Designing a minibinder against a Geovibrio flavodoxin family protein

The target was a flavodoxin family protein from Geovibrio, or possibly one domain of it. Its sequence was: MKTLVIYGHSSPEQSLSNAAIVAELAKLPDVKVRTLAEHRVNGHFNVEAEQQALVEADRIVFQFPFNWYSLPWILKQWVDEVITYGFAYGEGGDKLKDKSVILSFTTGVQAEGYVSPTTDELLLPVKQTLALTQIRLEPSESSNGMMYIPGFAGDKDEVQAKALAHAKRLAARLK

The site consisted mostly of loops, with the edges of a helix and of strands alongside. The starting design was a helical minibinder of 70 residues: SARDVIEWILEVADLTEEQRRALEEILKAGDESGDDAEEVMAAGLAAFFKDNPDLKKSLLIMAAHSDPFQ

Predicted complex (target, then binder):
Amino acid sequence: MKTLVIYGHSSPEQSLSNAAIVAELAKLPDVKVRTLAEHRVNGHFNVEAEQQALVEADRIVFQFPFNWYSLPWILKQWVDEVITYGFAYGEGGDKLKDKSVILSFTTGVQAEGYVSPTTDELLLPVKQTLALTQIRLEPSESSNGMMYIPGFAGDKDEVQAKALAHAKRLAARLK
Amino acid sequence: SARDVIEWILEVADLTEEQRRALEEILKAGDESGDDAEEVMAAGLAAFFKDNPDLKKSLLIMAAHSDPFQ
């Protein structure tokens, strides 16, 4: 089964937890990582190239940090540009049918901050978009309280351990 | 890294001239410290937030919802 990780971090070189998760997933033999920041050229994505990468995969993983209760801007732009009529929906738009998708994300806020609304509820717009494309939504993978800022907030070892645990849970699902 | 955090604050925060200069001096101290740069900048940043608690509170809210270091 071929898995494509769409890595939606706007500053991937600065990442602690999402970078660690992606690095662990990349060790798997049938996993390819597509770092969106590297594929956004002159402010846009090459739609044909992005769509070809999707076609070649059986499973999609969106890996991202939760930004203001939702997707980071770069991942939202990718969805807006790449998920098009005639490819993902509309007449002839069945290219994501029979594929599956996992939302894999981190939050800075602790789990207690997502009781009402939950992260599942906050992701309903994303889930509705995916439902239109006929892609099969698998259960999400999440890790809360992933903030580490040296000299300011959080604990590096704790965040790294949680990132590794997240990656191991997700990797077991991809095997 | 402590450098990345200082640069993030310089980019996103509404800093007084004094606050901006203090952060820039921390970067300079790190540049002058060779192998100790991360420790020097992290210590400087901790002291900066001790001196600027209201700014620290504002940045915690921002970081909880949009921090680039996740």

At the outset, the binder's first, third and fourth helices met a largely nonpolar target loop running from Met147 to Phe152. Binder His65 lay against target Trp68 and Tyr69, and the binder's C-terminal tail made hydrogen bonds to target His9, the stretch from Ser15 to Asn18, and Thr106. No affinity was measured, so every structure and outcome described here is a computed prediction. Each design was made from the best one so far, called the working design, and compared with it. Edits always refer to binder residues.

The first design combined Ala46→Phe, in the third helix, with Phe69→Ser, in the tail, and computed binding stayed about level. Ala46 had only grazed target Gly151, and the phenylalanine found no lasting partner. Ser69 gave up the old ring's contact with target Gln14, kept the backbone hydrogen bond with Leu16, and added a hydrogen bond to the backbone of Tyr148. Nearby, binder Asp67 reached target Ile149 while binder Ser66 left target Trp68. Gains and losses may have cancelled, and neither edit was kept.

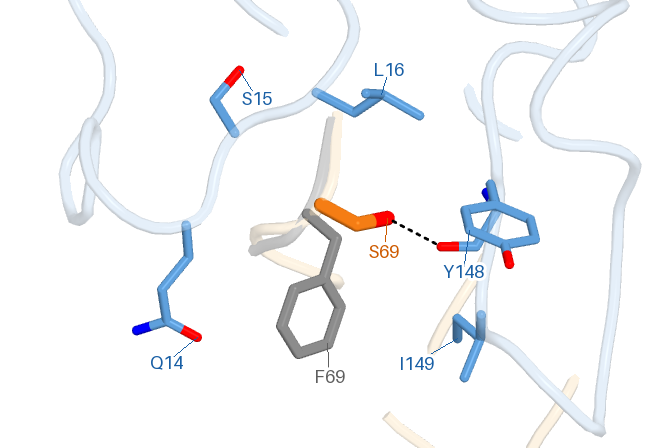
Phe69→Ser beside target Gln14, Ser15, Leu16, Tyr148 and Ile149, with the old side chain in gray, the new one in orange and target residues in blue. Here and below, any dashes link polar atoms that lie close in one sampled model; the discussion ignores those that don't recur across predictions.

Met41→Leu, also in the third helix, left the modelled interface essentially unchanged. Neither side chain had a stable contact with the target, so exchanging one nonpolar residue for another probably gave the site nothing to respond to. The starting sequence remained the working design.

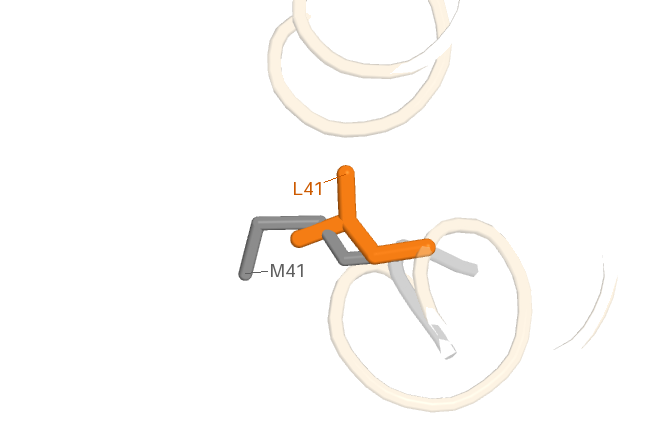
Met41→Leu, with no target residue near enough to be drawn.

Val5→Phe in the first helix, together with Ser66→Asn in the tail, was predicted to improve binding. Val5 had touched target Ile149 and Pro150, whereas the longer phenylalanine spanned Ile149 and Phe152. Asn66 rested on target Trp68 just as the serine had. Binder Ala42 now met target Pro150, binder Leu45 met Gly151, and binder Phe69 met Ile149. An aromatic ring suits such a nonpolar loop and may have helped the helices settle around it, although the paired edits cannot be credited separately. Both entered the working design.

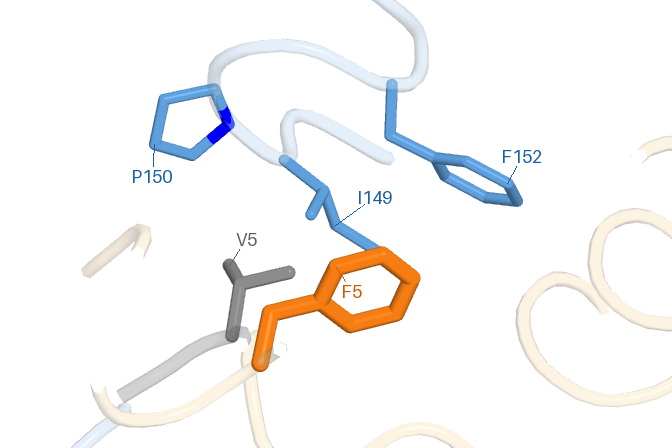
Val5→Phe with target Ile149, Pro150 and Phe152.

With Ala42→Trp, in the third helix, computed binding went down sharply. The alanine had sat against target Pro150, and the tryptophan touched Ile149 as well. However, binder Leu45 lost its contact with target Gly151, and the working design's backbone hydrogen bond between binder Ala46 and Gly151 disappeared. Backbones must come close to bond with each other, so the bulky indole probably propped the helix away from the loop. Ala42 was retained.

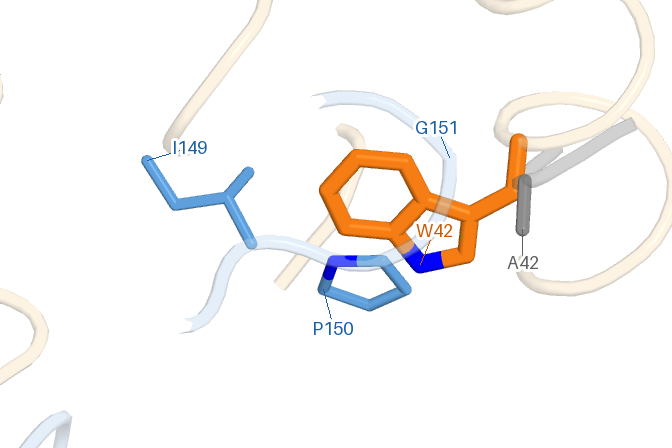
Ala42→Trp with target Ile149, Pro150 and Gly151.

Pro68→Arg, in the tail, brought a predicted gain. The backbone of the proline had made a hydrogen bond to target His9, while the arginine only brushed His9, Ser11 and Gln14. The neighbours changed more. The backbone of binder Asp67 took over the bond to His9, and binder Ala64 came against target Val109 and Met147. In exchange, binder Asn66 left target Trp68, and binder Phe69 lost both Gln14 and its backbone bond with Leu16. Since the arginine did so little directly, the benefit may have come from removing proline's restriction on the backbone and letting the tail rearrange. Arg68 joined the working design.

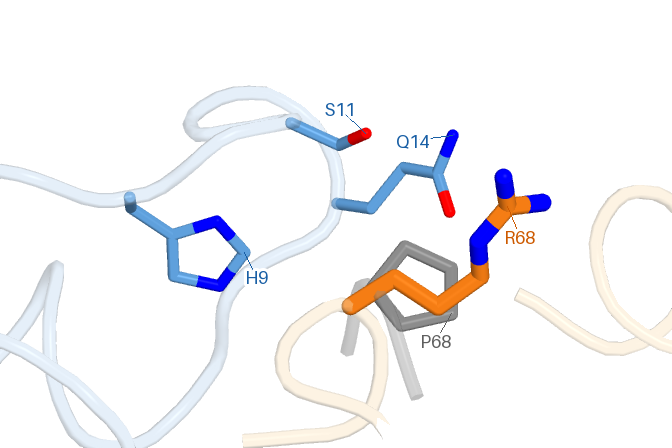
Pro68→Arg with target His9, Ser11 and Gln14.

The modelled interface deteriorated greatly with Phe49→Tyr, in the third helix. Either ring lay against target Phe152, but with tyrosine the binder lost both the Leu45 contact and the Ala46 backbone bond to target Gly151, and binder Ala64 parted from target Val109. Tyrosine differs only by a hydroxyl, which needs room and is costly to shield from water. That group apparently fitted poorly in this nonpolar cluster, and Phe49 stayed.

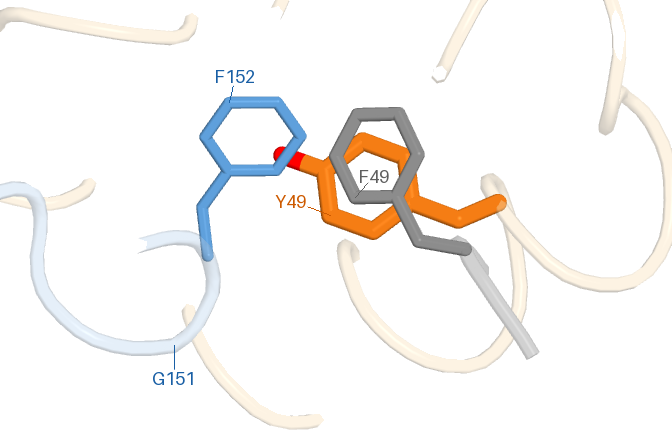
Phe49→Tyr with target Gly151 and Phe152.

Ala42→Leu, paired with Ile61→Thr in the fourth helix, was predicted to impair binding. Leu42 touched target Phe152 instead of Pro150, and Thr61 lacked even the isoleucine's faint contact with target Trp68. Binder Leu45 shifted from Gly151 to Phe152, the Ala46 backbone bond to Gly151 broke, and binder Lys56 left Phe152, although binder Ala64 gained a backbone bond with target Val109. The losses at Gly151 echoed those seen with tryptophan, again suggesting crowding at position 42, but the threonine may have contributed. Both edits were dropped.

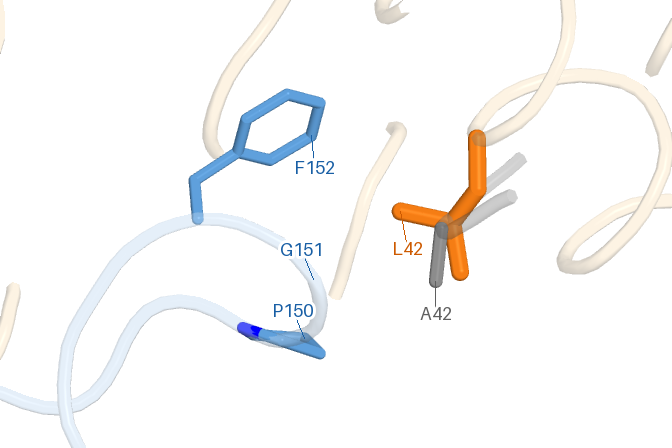
Ala42→Leu with target Pro150, Gly151 and Phe152.

Ala63→Met, in the fourth helix, produced a large predicted loss. The alanine had been only marginally in touch with target Met147, Ile149 and Phe152. Methionine pressed against the latter two, and binder Ala64 again formed a backbone bond with target Val109. These added contacts do not explain the result. The long side chain may have been strained in a space better suited to a methyl group, and the working design kept its alanine.

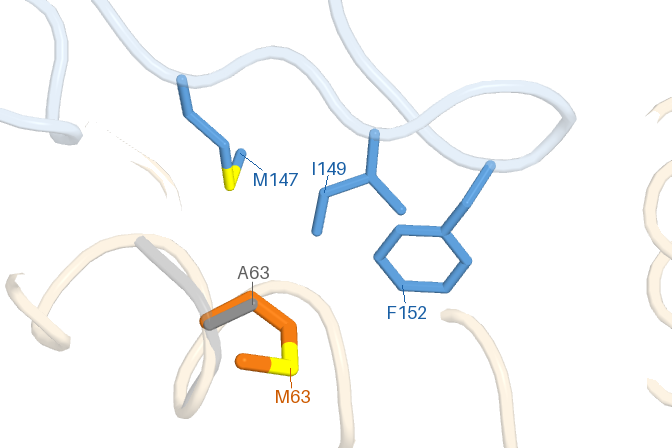
Ala63→Met with target Met147, Ile149 and Phe152.

Computed binding hardly moved with Asp67→Gln, in the tail. The aspartate bonded through its backbone to target His9 and Asn67, made hydrogen bonds to the side chain and backbone of Ser10, and nestled against target Pro65, Asn67 and Pro72. Glutamine preserved all of this and leaned on Ser10 too. A neutral amide could therefore serve in the model, implying that hydrogen bonding mattered more here than negative charge. With no advantage to the edit, Asp67 remained.

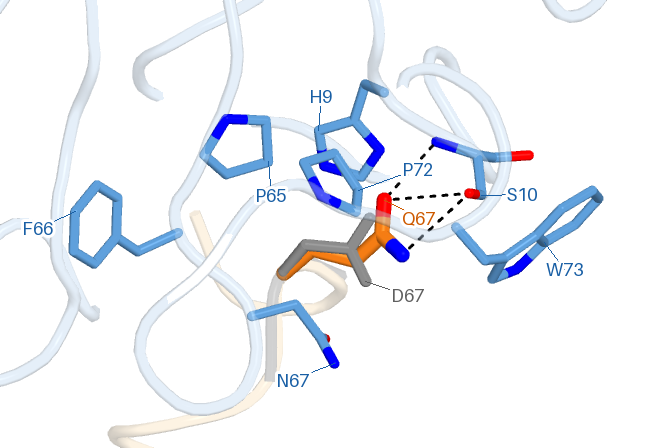
Asp67→Gln with target His9, Ser10, Pro65, Phe66, Asn67, Pro72 and Trp73.

Leu59→Phe, in the fourth helix, made no appreciable difference to predicted binding. Both side chains rested against target Phe152, which suggests that aliphatic and aromatic surfaces covered this side of the ring about equally well. The leucine was kept.

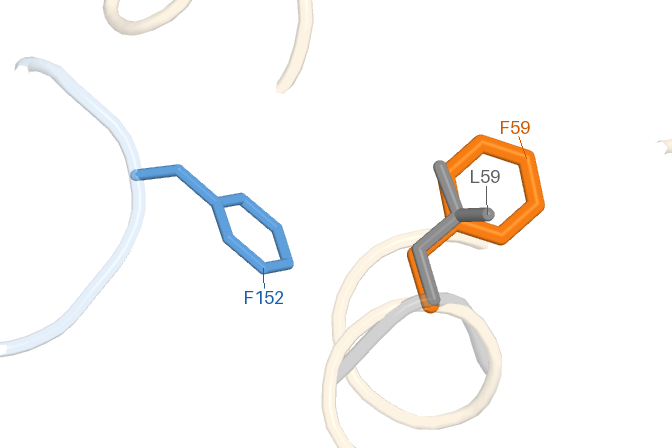
Leu59→Phe with target Phe152.

After Phe5→Met, in the first helix, computed binding went down. Methionine reached the same target residues, Ile149 and Phe152, and binder Ala46 added a contact with Gly151, so the pattern of partners does not account for the decline. A flat, rigid ring may fit this surface better than a flexible chain does. The result supported the value of Phe5, which was retained, though it did not reveal what Asn66 had contributed earlier.

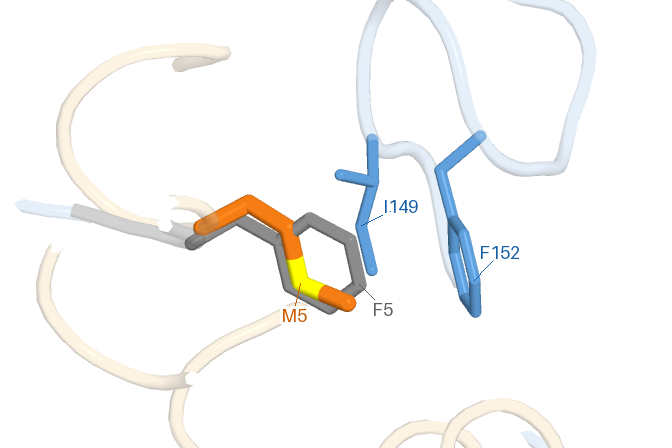
Phe5→Met with target Ile149 and Phe152.

The modelled interface improved with Asp4→Pro, near the start of the first helix. Both residues touched target Gln14, and no other contact changed, leaving the cause uncertain. Proline is often accommodated in the first turn of a helix and might have steadied the segment carrying Phe5. Removing a charge from the edge of the interface could also have helped. Pro4 became part of the working design.

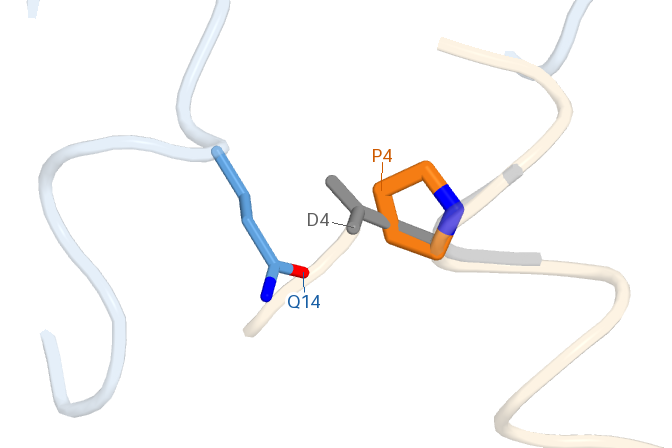
Asp4→Pro with target Gln14.

Ala13→Met and Thr16→Ser, made together in the loop after the first helix, were neutral for computed binding. Neither position engaged the target consistently before or after, so their chemistry probably had little bearing on the site. Neither edit was carried forward.

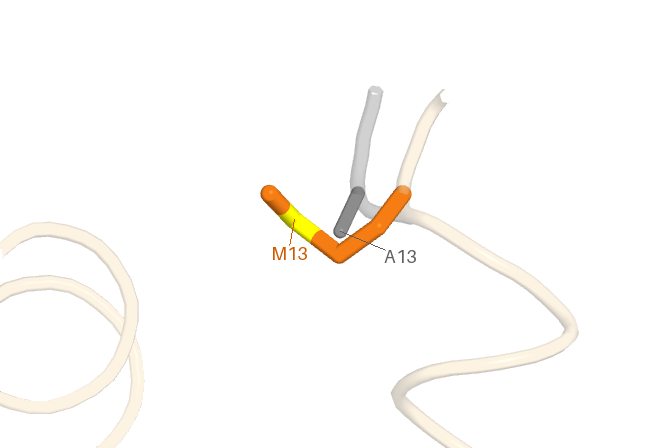
Ala13→Met, with no target residue within drawing range.

Combining Phe49→Tyr with Asp67→Asn was predicted to impair binding severely. This time Tyr49 bonded to the backbone of target Pro150 and touched Gly151 as well as Phe152. Around it, binder Phe5 moved from target Phe152 to Pro150, binder Leu45 and Ala46 picked up Pro150 and Gly151 respectively, Ala42 left Pro150, and Pro4 left Gln14. In the tail, Asn67 kept bonds to His9 and the Ser10 side chain, but lost those to the Ser10 backbone and target Asn67, along with the Pro72 contact. Tyrosine alone had already caused a large predicted loss and may have been enough here, despite its new hydrogen bond. The asparagine's share was unresolved, and both edits were discarded.

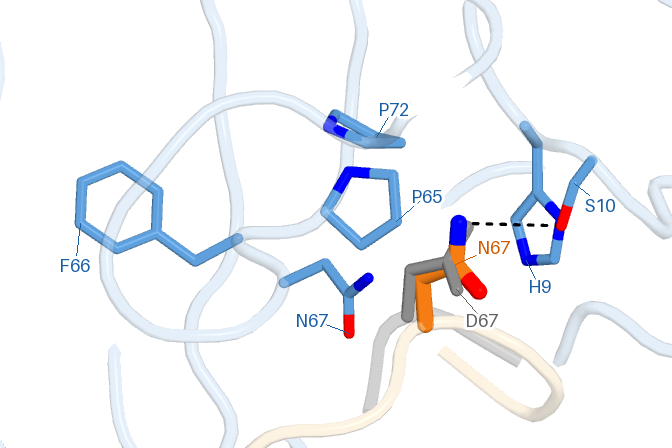
Asp67→Asn with target His9, Ser10, Pro65, Phe66, Asn67 and Pro72.

Leu59→Arg sent computed binding steeply down. Unlike leucine or phenylalanine, arginine made no sustained contact with target Phe152, or with any other target residue. The fourth helix also sat differently: binder Leu60 left Phe152 and Ala64 left Val109 and Met147, while binder Ile61, Ala63 and His65 found target Phe152, Trp68 and Gly108, respectively. A charged group that prefers water was probably a poor substitute for nonpolar cover at this position. Leu59 stayed.

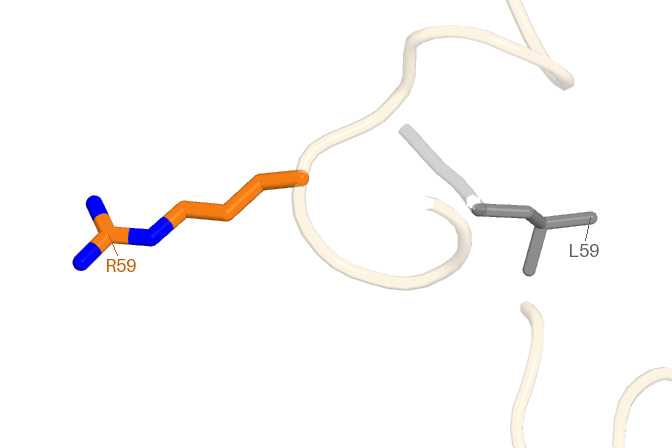
Leu59→Arg, with the old binder superimposed on the new pose and no target residue close enough to be drawn.

The best design overall carried Asp4→Pro, Val5→Phe, Ser66→Asn and Pro68→Arg. Its predicted binding was far better than that of the start, and its interface was modelled with confidence. Its sequence was: SARPFIEWILEVADLTEEQRRALEEILKAGDESGDDAEEVMAAGLAAFFKDNPDLKKSLLIMAAHNDRFQ

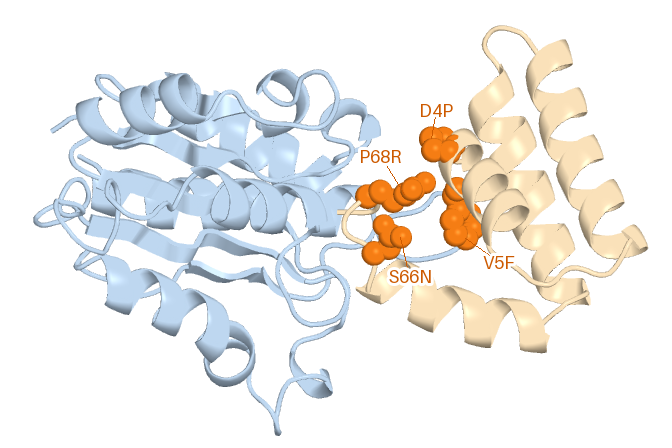
The whole final complex, with the target in pale blue, the binder in pale orange and side chains that differ from the start as orange spheres.

Taken together, the predictions favored a close nonpolar fit around the target loop from Ile149 to Phe152. Binder Phe5, Phe49, Lys56, Leu59 and Leu60 surrounded target Phe152, while Ala42, Leu45 and the backbone of Ala46 held Pro150 and Gly151. The preferred side chains were phenylalanine at 5 and 49, leucine or phenylalanine at 59, alanine at 42 and 63, and proline at 4.

Further along, binder Ala64 and His65 covered target Val109, Met147, Trp68 and Tyr69, and the tail supplied a polar anchor. There the predictions accepted aspartate or glutamine at 67, facing target His9 and Ser10, and preferred arginine to proline at 68. Binder Gln70 bonded to target Ser15, Ser17, Asn18, Phe66, Thr106 and Thr107, but was never varied, so its side-chain needs remained untested. The changes to avoid, according to the predictions, were extra bulk at 42 or 63, methionine at 5, a ring hydroxyl at 49 and arginine at 59.